The target is a DUF721 domain-containing protein from Candidatus Doudnabacteria.

Target sequence: MESLKNLLKQKKKGRGLNRPLQIYELFGVWNDRAKSYFGGKNIRCHPKFLRGKTLYVQVQGAALASELQLRHADLVKKINDHFGKKMVERIVFKL

Starting antibody Fv, numbered sequentially along each chain: VH: QVQLVQSGAEVKKPGASVKVSCKVSGYSFDDYIIHWVRQAPGKGLEWMGGFIVGYDKAIYAQKFQGRVTMTEDTSTDTAYMELSSLRSEDTAVYYCATINFTEESIFGFGPWGQGTLVTVSS VL: QSVVTQPPSVSAAPGQKVTISCSGSSSNIGGYSVSWYQQLPGTAPKLLIYDDDERPSGIPDRFSGSKSGTSATLGITGLQTGDEADYYCGTGPFGRIPNVFGGGTKLTVL

Predicted structure:
Amino acid sequence: MESLKNLLKQKKKGRGLNRPLQIYELFGVWNDRAKSYFGGKNIRCHPKFLRGKTLYVQVQGAALASELQLRHADLVKKINDHFGKKMVERIVFKL
Amino acid sequence: QVQLVQSGAEVKKPGASVKVSCKVSGYSFDDYIIHWVRQAPGKGLEWMGGFIVGYDKAIYAQKFQGRVTMTEDTSTDTAYMELSSLRSEDTAVYYCATINFTEESIFGFGPWGQGTLVTVSS
Amino acid sequence: QSVVTQPPSVSAAPGQKVTISCSGSSSNIGGYSVSWYQQLPGTAPKLLIYDDDERPSGIPDRFSGSKSGTSATLGITGLQTGDEADYYCGTGPFGRIPNVFGGGTKLTVL
């Protein structure tokens, strides 16, 4: 169990993550970071796609979109801190 | 073409364990993430768990927490699902499936393995 | 515990249209994208629709998806006998990776 987890970490480090695996990771990180502002409960938004360094996020409801927009800079920072690089420069919230 | 080939059917007694294999071929194993879904006879699909890259570990459905272990062997491009303390309710077809994605987005599960029937009977 | 509900069966004649519903809550369908899977008899599931309404390459446009609020719908037009299958919706928080499926809907083409 523990040795297999270490093997997976070594595999990622030795080869690095390819672009499709990075997008998979980004969508998971988005969900974790966005809901942290709302007590960890699910919120009515989900990532759609990353185009260049712009992450497009579908949001249900103008009130939620406004709250997320107020946190835009912090969200970008939290995502990029996870990746250790500028993965995302901008988030676009679509209704 | 990416193919997922699973191990053959198994018959087990209650209380035993089963380990199902899923070999990935066609492309590099590093490009794929494996999840496991089961289907009891005449019933629907039930997600069991899989690796979530952002967590660097397998995440299991709460129902199976403590009884399931999902592992991978990169030297053979093979994923494994082991389910312990088997009960008759665990009789099902067990599927492995990859995550279908591109450099911009994720699509869902696909392709899938052919399924492995595990029968638990006394 | 997330619960997603589908009708157990639907039926229609060849050439007709059918819809299959998938009902949930703000904690699943309302918050995350929906995908649909077709399972032909004796086979593994196949992805039909992702991201609520998008078709993967190779899926004919007579299959369509939509979502409104906490409900999603699969539409099938021009029904063929080969469409007789079980259909599942899926959703969840892991970037379009479903961790919950509806109970499935058996489509019978009469």
């Amino acid at each position: 169990m523990e040795s297999l987890k270490n093997l997976l970490k070594q595999k990622k480090k030795g080869r690095g993550l390819n672009r499709p695996l990075q997008i998979y990771e980004l969508f998971g990180v988005w969900n974790d970071r966005a809901k942290s502002y709302f007590g960890g409960k699910n919120i009515r938004c989900h990532p759609k796609f990353l185009r260049g360094k712009t992450l497009y996020v579908q949001v249900q409801g103008a009130a939620l979109a406004s709250e997320l927009q107020l946190r835009h800079a912090d969200l970008v920072k939290k995502i990029n801190d996870h990746f250790g690089k500028k993965m995302v420069e901008r988030i676009v919230f679509k209704l | 073409q990416v193919q997922l080939v699973q191990s053959g059917a198994e018959v087990k007694k209650p209380g035993a364990s089963v380990k199902v294999s899923c070999k990935v071929s066609g492309y590099s194993f590093d490009d794929y993430i494996i999840h496991w879904v089961r289907q009891a006879p005449g019933k629907g699909l039930e997600w069991m768990g899989g690796f979530i890259v952002g967590y660097d570990k397998a995440i299991y459905a709460q129902k199976f927490q403590g009884r399931v272990t999902m592992t991978e062997d990169t030297s053979t491009d093979t994923a494994y699902m082991e389910l312990s303390s088997l009960r008759s309710e665990d009789t099902a077809v067990y599927y492995c499936a990859t995550i279908n994605f591109t450099e911009e987005s994720i699509f869902g599960f696909g392709p899938w393995g052919q399924g492995t029937l595990v029968t638990v009977s006394s | 515990q997330s619960v997603v509900t589908q009708p157990p069966s639907v039926s229609a004649a060849p050439g007709q249209k059918v819809t299959i519903s998938c009902s949930g809550s703000s904690s699943n369908i309302g918050g995350y994208s929906v995908s649909w899977y077709q399972q032909l008899p004796g086979t593994a599931p196949k992805l039909l629709i992702y991201d609520d309404d998008e078709r993967p390459s190779g899926i004919p446009d007579r299959f369509s998806g939509s979502k409104s609020g906490t409900s999603a719908t699969l539409g099938i037009t021009g029904l063929q006998t080969g469409d007789e299958a079980d259909y599942y919706c899926g959703t969840g928080p892991f970037g379009r990776i479903p961790n919950v499926f509806g109970g499935g809907t058996k489509l019978t083409v009469l």

All structures and changes in binding described here are computational predictions, and none has been checked by measurement.

## Round 1

Problem: How does the starting design respond to VH I52V + VH T102L + VL G30Y, in CDR-H2, H3 and L1?

Solution: It ranks worse, so the start remains the incumbent. Neither version docks reliably, leaving no contacts to explain why.

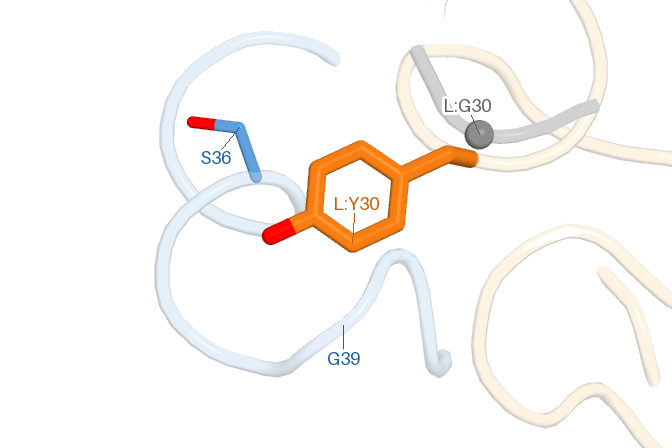
VL G30Y near target Ser36 and Gly39, with the old binder overlaid on the new pose (old side chain gray, new orange, target blue). Dashes in these pictures mark polar contacts in a single prediction; the text goes by what most predictions agree on, which may be fewer bonds.

## Round 2

Problem: What comes of VL Y32R + F94Y, in CDR-L1 and L3?

Solution: The ranking is essentially unchanged, and the incumbent stays. The added charge and hydroxyl leave the pose uncertain.

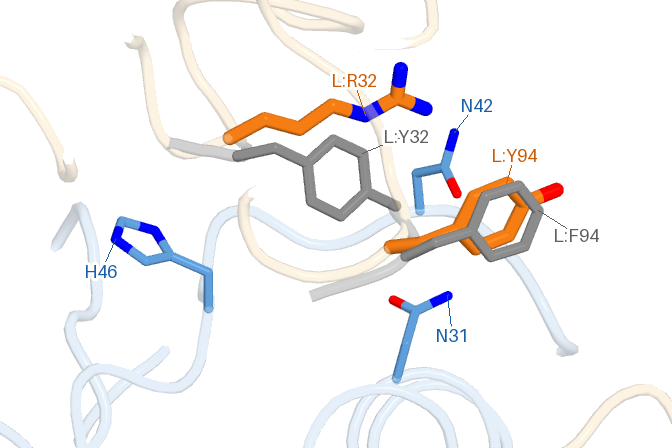
VL Y32R + F94Y with target Asn31, Asn42 and His46.

## Round 3

Problem: What about VH N100Q + VL S33A, lengthening a CDR-H3 amide and removing a CDR-L1 hydroxyl?

Solution: The pair is expected to help and enters the incumbent. A credible pose emerges, with VL Ala33's methyl against target His46, while VH Gln100 makes no lasting contact. Neither swap can be credited alone.

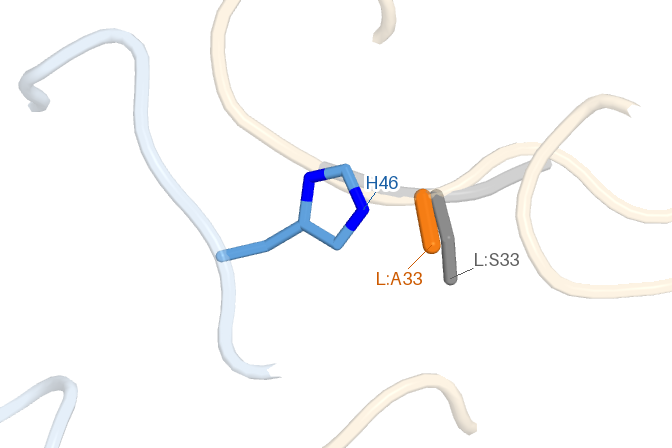
VL S33A beside target His46.

## Round 4

Problem: How does VH Y27N + VL Y32R + VL I97T, spanning CDR-H1, L1 and L3, fare?

Solution: It ranks far better, and all three swaps carry forward. VL Tyr32's hydrogen bonds to target Lys35 and Asn42 give way to an arginine grazing His46. VL position 97 leaves target Tyr24, and VH position 27 stays out of contact.

The gain may come from the shifted pose. Target Tyr24 trades VH Phe51 and Val53 for a hydrogen bond with VH His35 and packing with VH Phe101. The backbone of VL framework Gly69 also bonds to target Gln60.

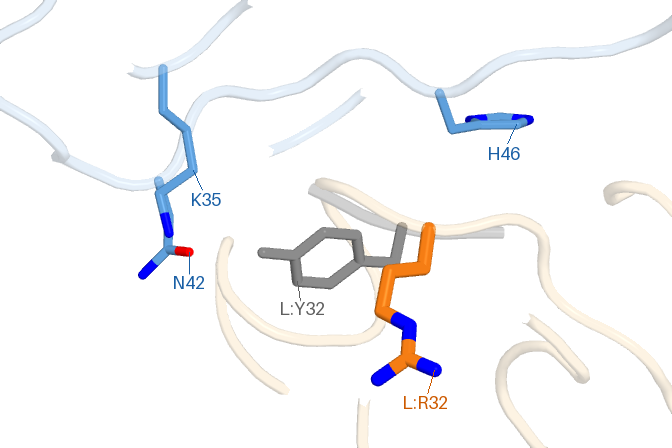
VL Y32R with target Lys35, Asn42 and His46.

## Round 5

Problem: What happens with VH G54M + VH I106L + VL G31L, in CDR-H2, H3 and L1?

Solution: These are expected to hurt badly and are dropped. VH Met54 reaches target Leu17 and Glu25, and VH Leu106 keeps isoleucine's partners, Ile23, Tyr24 and Phe27. VL Leu31 meets target Asn42, but VL Ser26 and Gly30 lose their hydrogen bonds to target Arg44 and Gln60. Replacing the flexible VL Gly31 may distort CDR-L1.

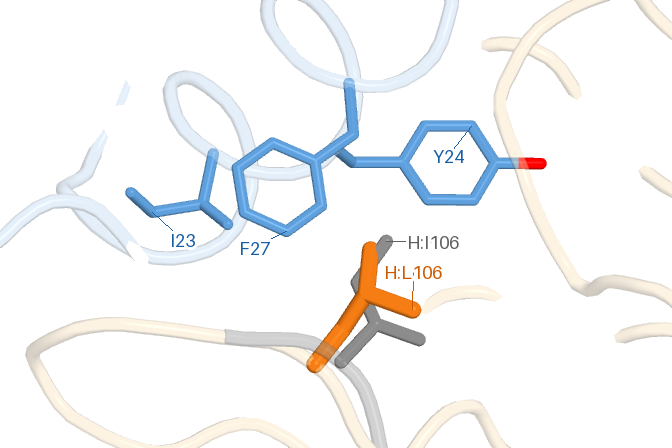
VH I106L with target Ile23, Tyr24 and Phe27.

## Round 6

Problem: Where does VH I52M + VH V53L + VL G30D, in CDR-H2 and L1, land?

Solution: It ranks far worse, and the incumbent holds. VL Asp30 gains a salt bridge to target Arg44, and VH Leu53 settles against target Leu21, Tyr24 and Glu25. However, VH Met52 only skims Tyr24, where isoleucine sat snugly, and the VH His35 bond disappears. Those losses seem to outweigh the additions.

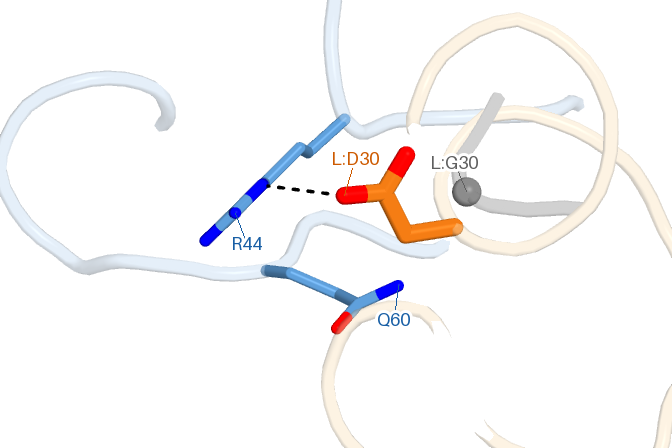
VL G30D with target Arg44 and Gln60.

## Round 7

Problem: What follows from VL R32Y + F94Y + G95S, in CDR-L1 and L3?

Solution: The set is expected to hurt greatly and is discarded. VL Tyr32 recovers its old hydrogen bonds, and VL Ser95 bonds to the backbone of target Tyr24 and Gly28. But the pose moves, VL position 94 leaves target Phe27, and VH His35 and Phe101 release Tyr24, partly undoing round 4's arrangement.

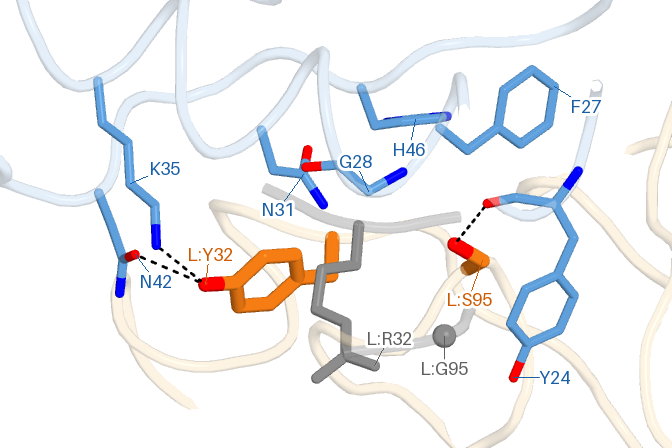
VL R32Y + G95S with target Tyr24, Gly28, Lys35 and Asn42.

## Round 8

Problem: What does VL S27R do in CDR-L1?

Solution: It ranks far worse, so serine stays. Both residues lie against target Asn42, but with arginine the pose shifts and the VH His35 bond to target Tyr24 breaks. A long cation may fit poorly near target Arg44.

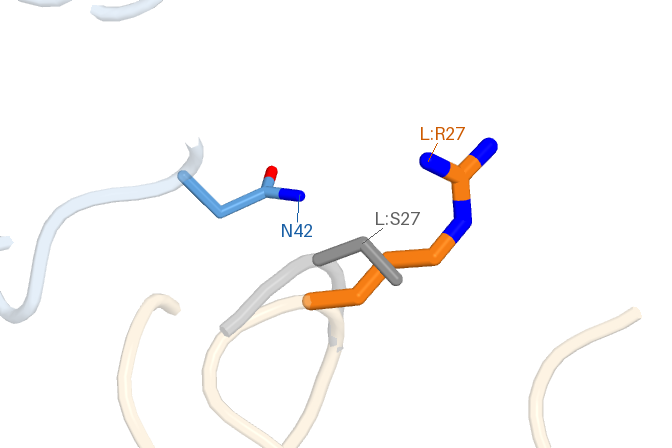
VL S27R beside target Asn42.

## Round 9

Problem: How does VL D52K, a CDR-L2 charge reversal, compare?

Solution: It is expected to hurt and is not kept. Aspartate only brushes target His46. Lysine hydrogen-bonds to target Gln58 but brings positive charge near target Lys48, and that repulsion probably dominates.

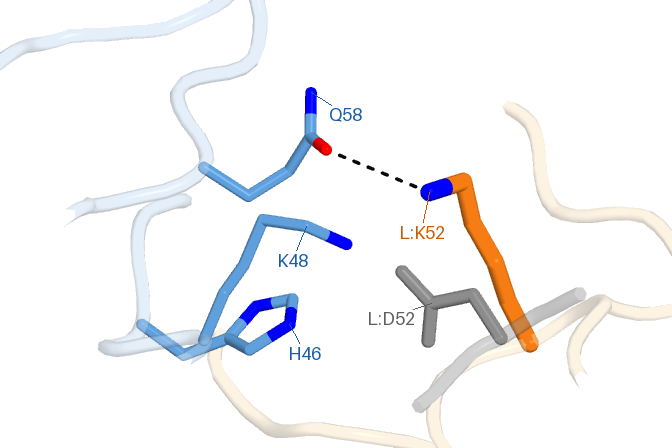
VL D52K with target His46, Lys48 and Gln58.

## Round 10

Problem: What is the effect of VH S105G in CDR-H3?

Solution: The design ranks far worse, and serine is retained. It hydrogen-bonds to the backbone of target Lys48 and rests on Phe49, whereas glycine makes only glancing contacts in a shifted pose. The hydroxyl likely fastens the loop to this target strand.

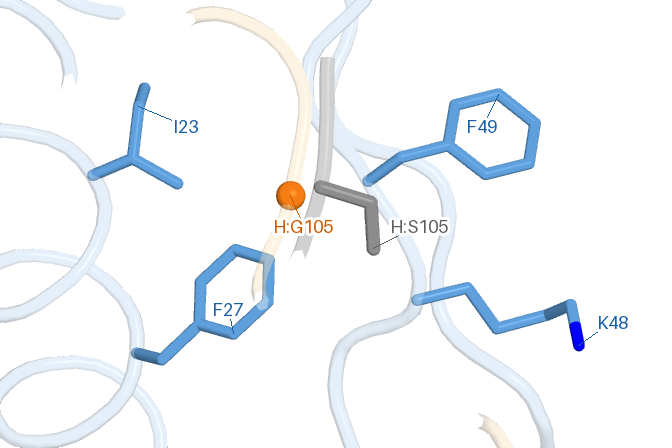
VH S105G with target Ile23, Phe27, Lys48 and Phe49.

## Round 11

Problem: What about VH G54R + VL S26D + VL G30V, in CDR-H2 and L1?

Solution: Expected to hurt severely, these leave the incumbent in place. VL Asp26 turns a hydrogen bond with target Arg44 into a salt bridge, but VL Val30 loses glycine's backbone bond to target Gln60, and VH Arg54 finds no partner. The shifted pose also costs VH His35 and Phe101 their hold on target Tyr24, and VL Arg96 its salt bridge to target Glu25.

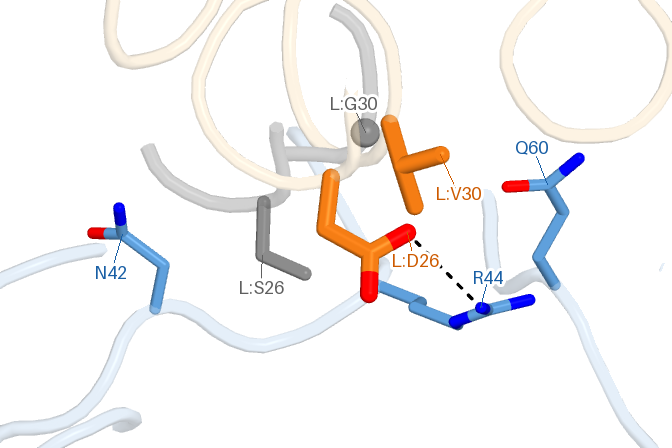
VL G30V + S26D with target Asn42, Arg44 and Gln60.

## Round 12

Problem: How does VH D31E + VL A33Y + VL R96E, across CDR-H1, L1 and L3, turn out?

Solution: It ranks far worse and is rejected. The binder no longer docks reliably. VL Glu96 would face target Glu25, formerly arginine's partner, and VL Tyr33 might crowd target His46. Either could contribute, as could extending VH Asp31, which lightly touches the target.

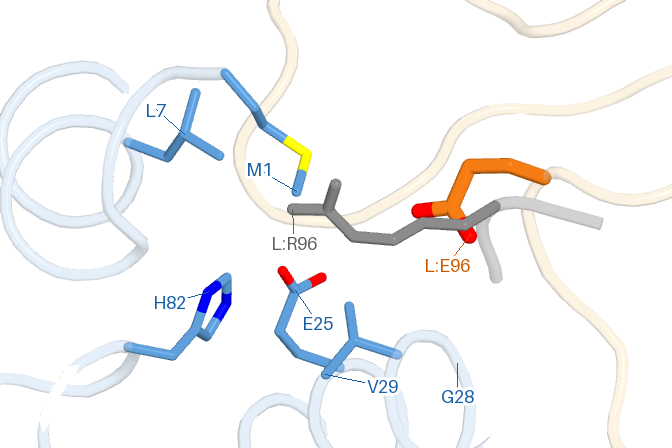
VL R96E overlaid on the earlier pose, with target Glu25, Gly28 and Val29.

## Round 13

Problem: What results from VL P93A + F94L + G95E, all in CDR-L3?

Solution: The trio ranks worse and is set aside. VL Ala93, like proline, just grazes target Tyr24. VL Leu94 loosens the aromatic contact with target Phe27, and VL Glu95 loses glycine's backbone bond to Tyr24. As the pose moves, VH His35 and Phe101 also leave Tyr24.

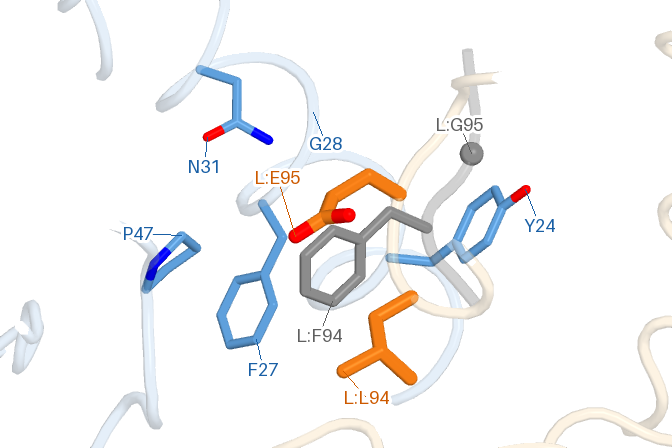
VL F94L + G95E with target Tyr24, Phe27 and Gly28.

## Round 14

Problem: What does VL F94Y do by itself?

Solution: It is expected to help and joins the incumbent. The ring still rests against target Phe27, while VH Asp31 gains a hydrogen bond to target Asn18 and VH Tyr55 meets target Leu17. The new hydroxyl shows no bond to the target, so the benefit may be indirect. In rounds 2 and 7, accompanying swaps or a different pose may have masked it.

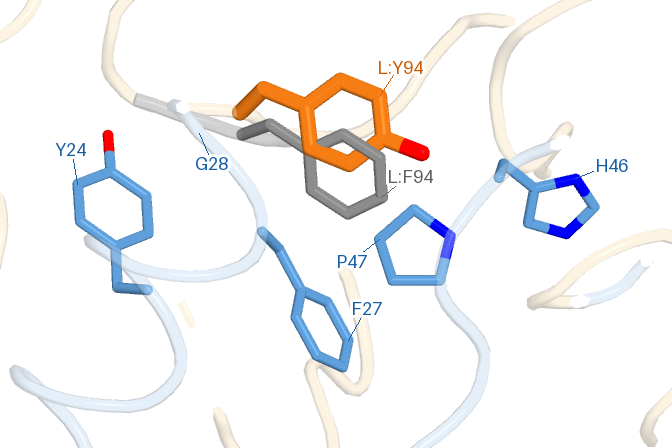
VL F94Y with target Tyr24, Phe27 and His46.

## Round 15

Problem: How does VH D30F + VL R32G + VL P93I, in CDR-H1, L1 and L3, compare?

Solution: It ranks worse, and the incumbent stands. All three positions touch the target only lightly, before and after. VL Arg96 gains a salt bridge to target Asp32, while VH Tyr55 leaves target Lys11. These contacts offer no clear explanation.

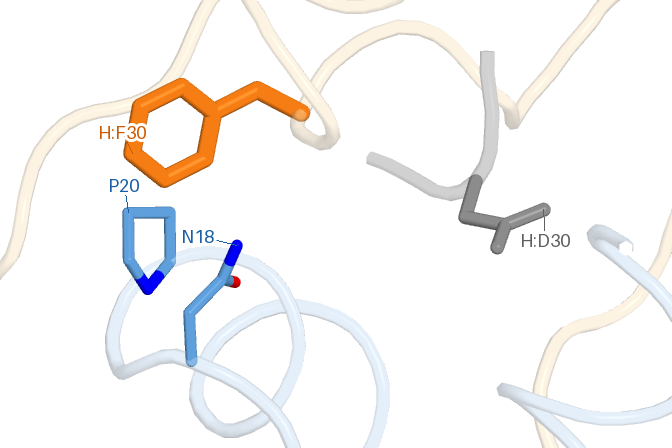
VH D30F near target Asn18 and Pro20, with the old binder overlaid on the new pose.

## Round 16

Problem: What comes of VH I52V + VH Y55D + VL R32Y, in CDR-H2 and L1?

Solution: This is expected to hurt heavily and is not adopted. VH Val52 largely gives up isoleucine's packing with target Leu21 and Tyr24, and VH Asp55 abandons target Lys11 and Leu17. As in round 7, VL Tyr32 bonds to target Lys35 and Asn42 while VH His35 loses Tyr24, suggesting that this tyrosine favors a competing pose.

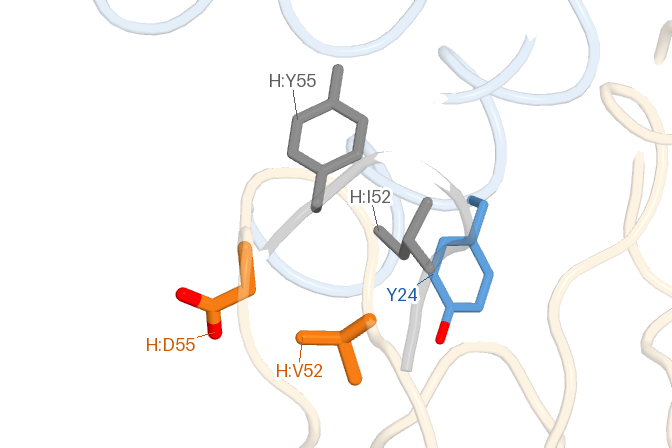
VH Y55D + I52V with target Tyr24, the old binder overlaid on the new pose.

## The resulting design

The overall best comes from round 14. It carries VH Y27N + N100Q and VL Y32R + S33A + F94Y + I97T, ranks far better than the start, and has a confidently predicted interface.

Final sequence: VH: QVQLVQSGAEVKKPGASVKVSCKVSGNSFDDYIIHWVRQAPGKGLEWMGGFIVGYDKAIYAQKFQGRVTMTEDTSTDTAYMELSSLRSEDTAVYYCATIQFTEESIFGFGPWGQGTLVTVSS VL: QSVVTQPPSVSAAPGQKVTISCSGSSSNIGGRAVSWYQQLPGTAPKLLIYDDDERPSGIPDRFSGSKSGTSATLGITGLQTGDEADYYCGTGPYGRTPNVFGGGTKLTVL

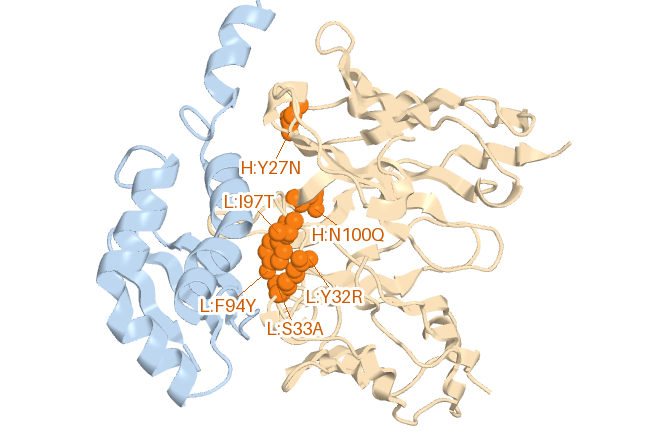
The final complex, with the target pale blue, the binder pale orange and changed side chains as orange spheres.

## What the target wants

The predictions favor a binder centered on target Tyr24, with hydrophobic VH Ile33, Ile52, Ile99, Phe101 and Ile106 around the ring and hydrogen bonds from VH His35 and the VL Gly95 backbone. Every variant that loses the His35 bond ranks worse. Neighboring target Phe27 suits an aromatic at VL 94, preferably tyrosine.

Around this core, the models pair opposite charges: VL Arg96 with target Glu25, VL Asp51 with target Lys48, VH Glu104 with target Arg51, and VH Asp56 with target Lys12. They favor small hydroxyl-bearing residues at VH 105, bonding to the target Lys48 backbone, and VL 26, bonding to target Arg44. Compact VL Ala33 fits against target His46.

The predictions argue against lysine at VL 52, arginine at VL 27 and, less directly, tyrosine at VL 32 or side chains on the CDR glycines tested. Above all, they disfavor new contacts gained at the expense of the grip on target Tyr24.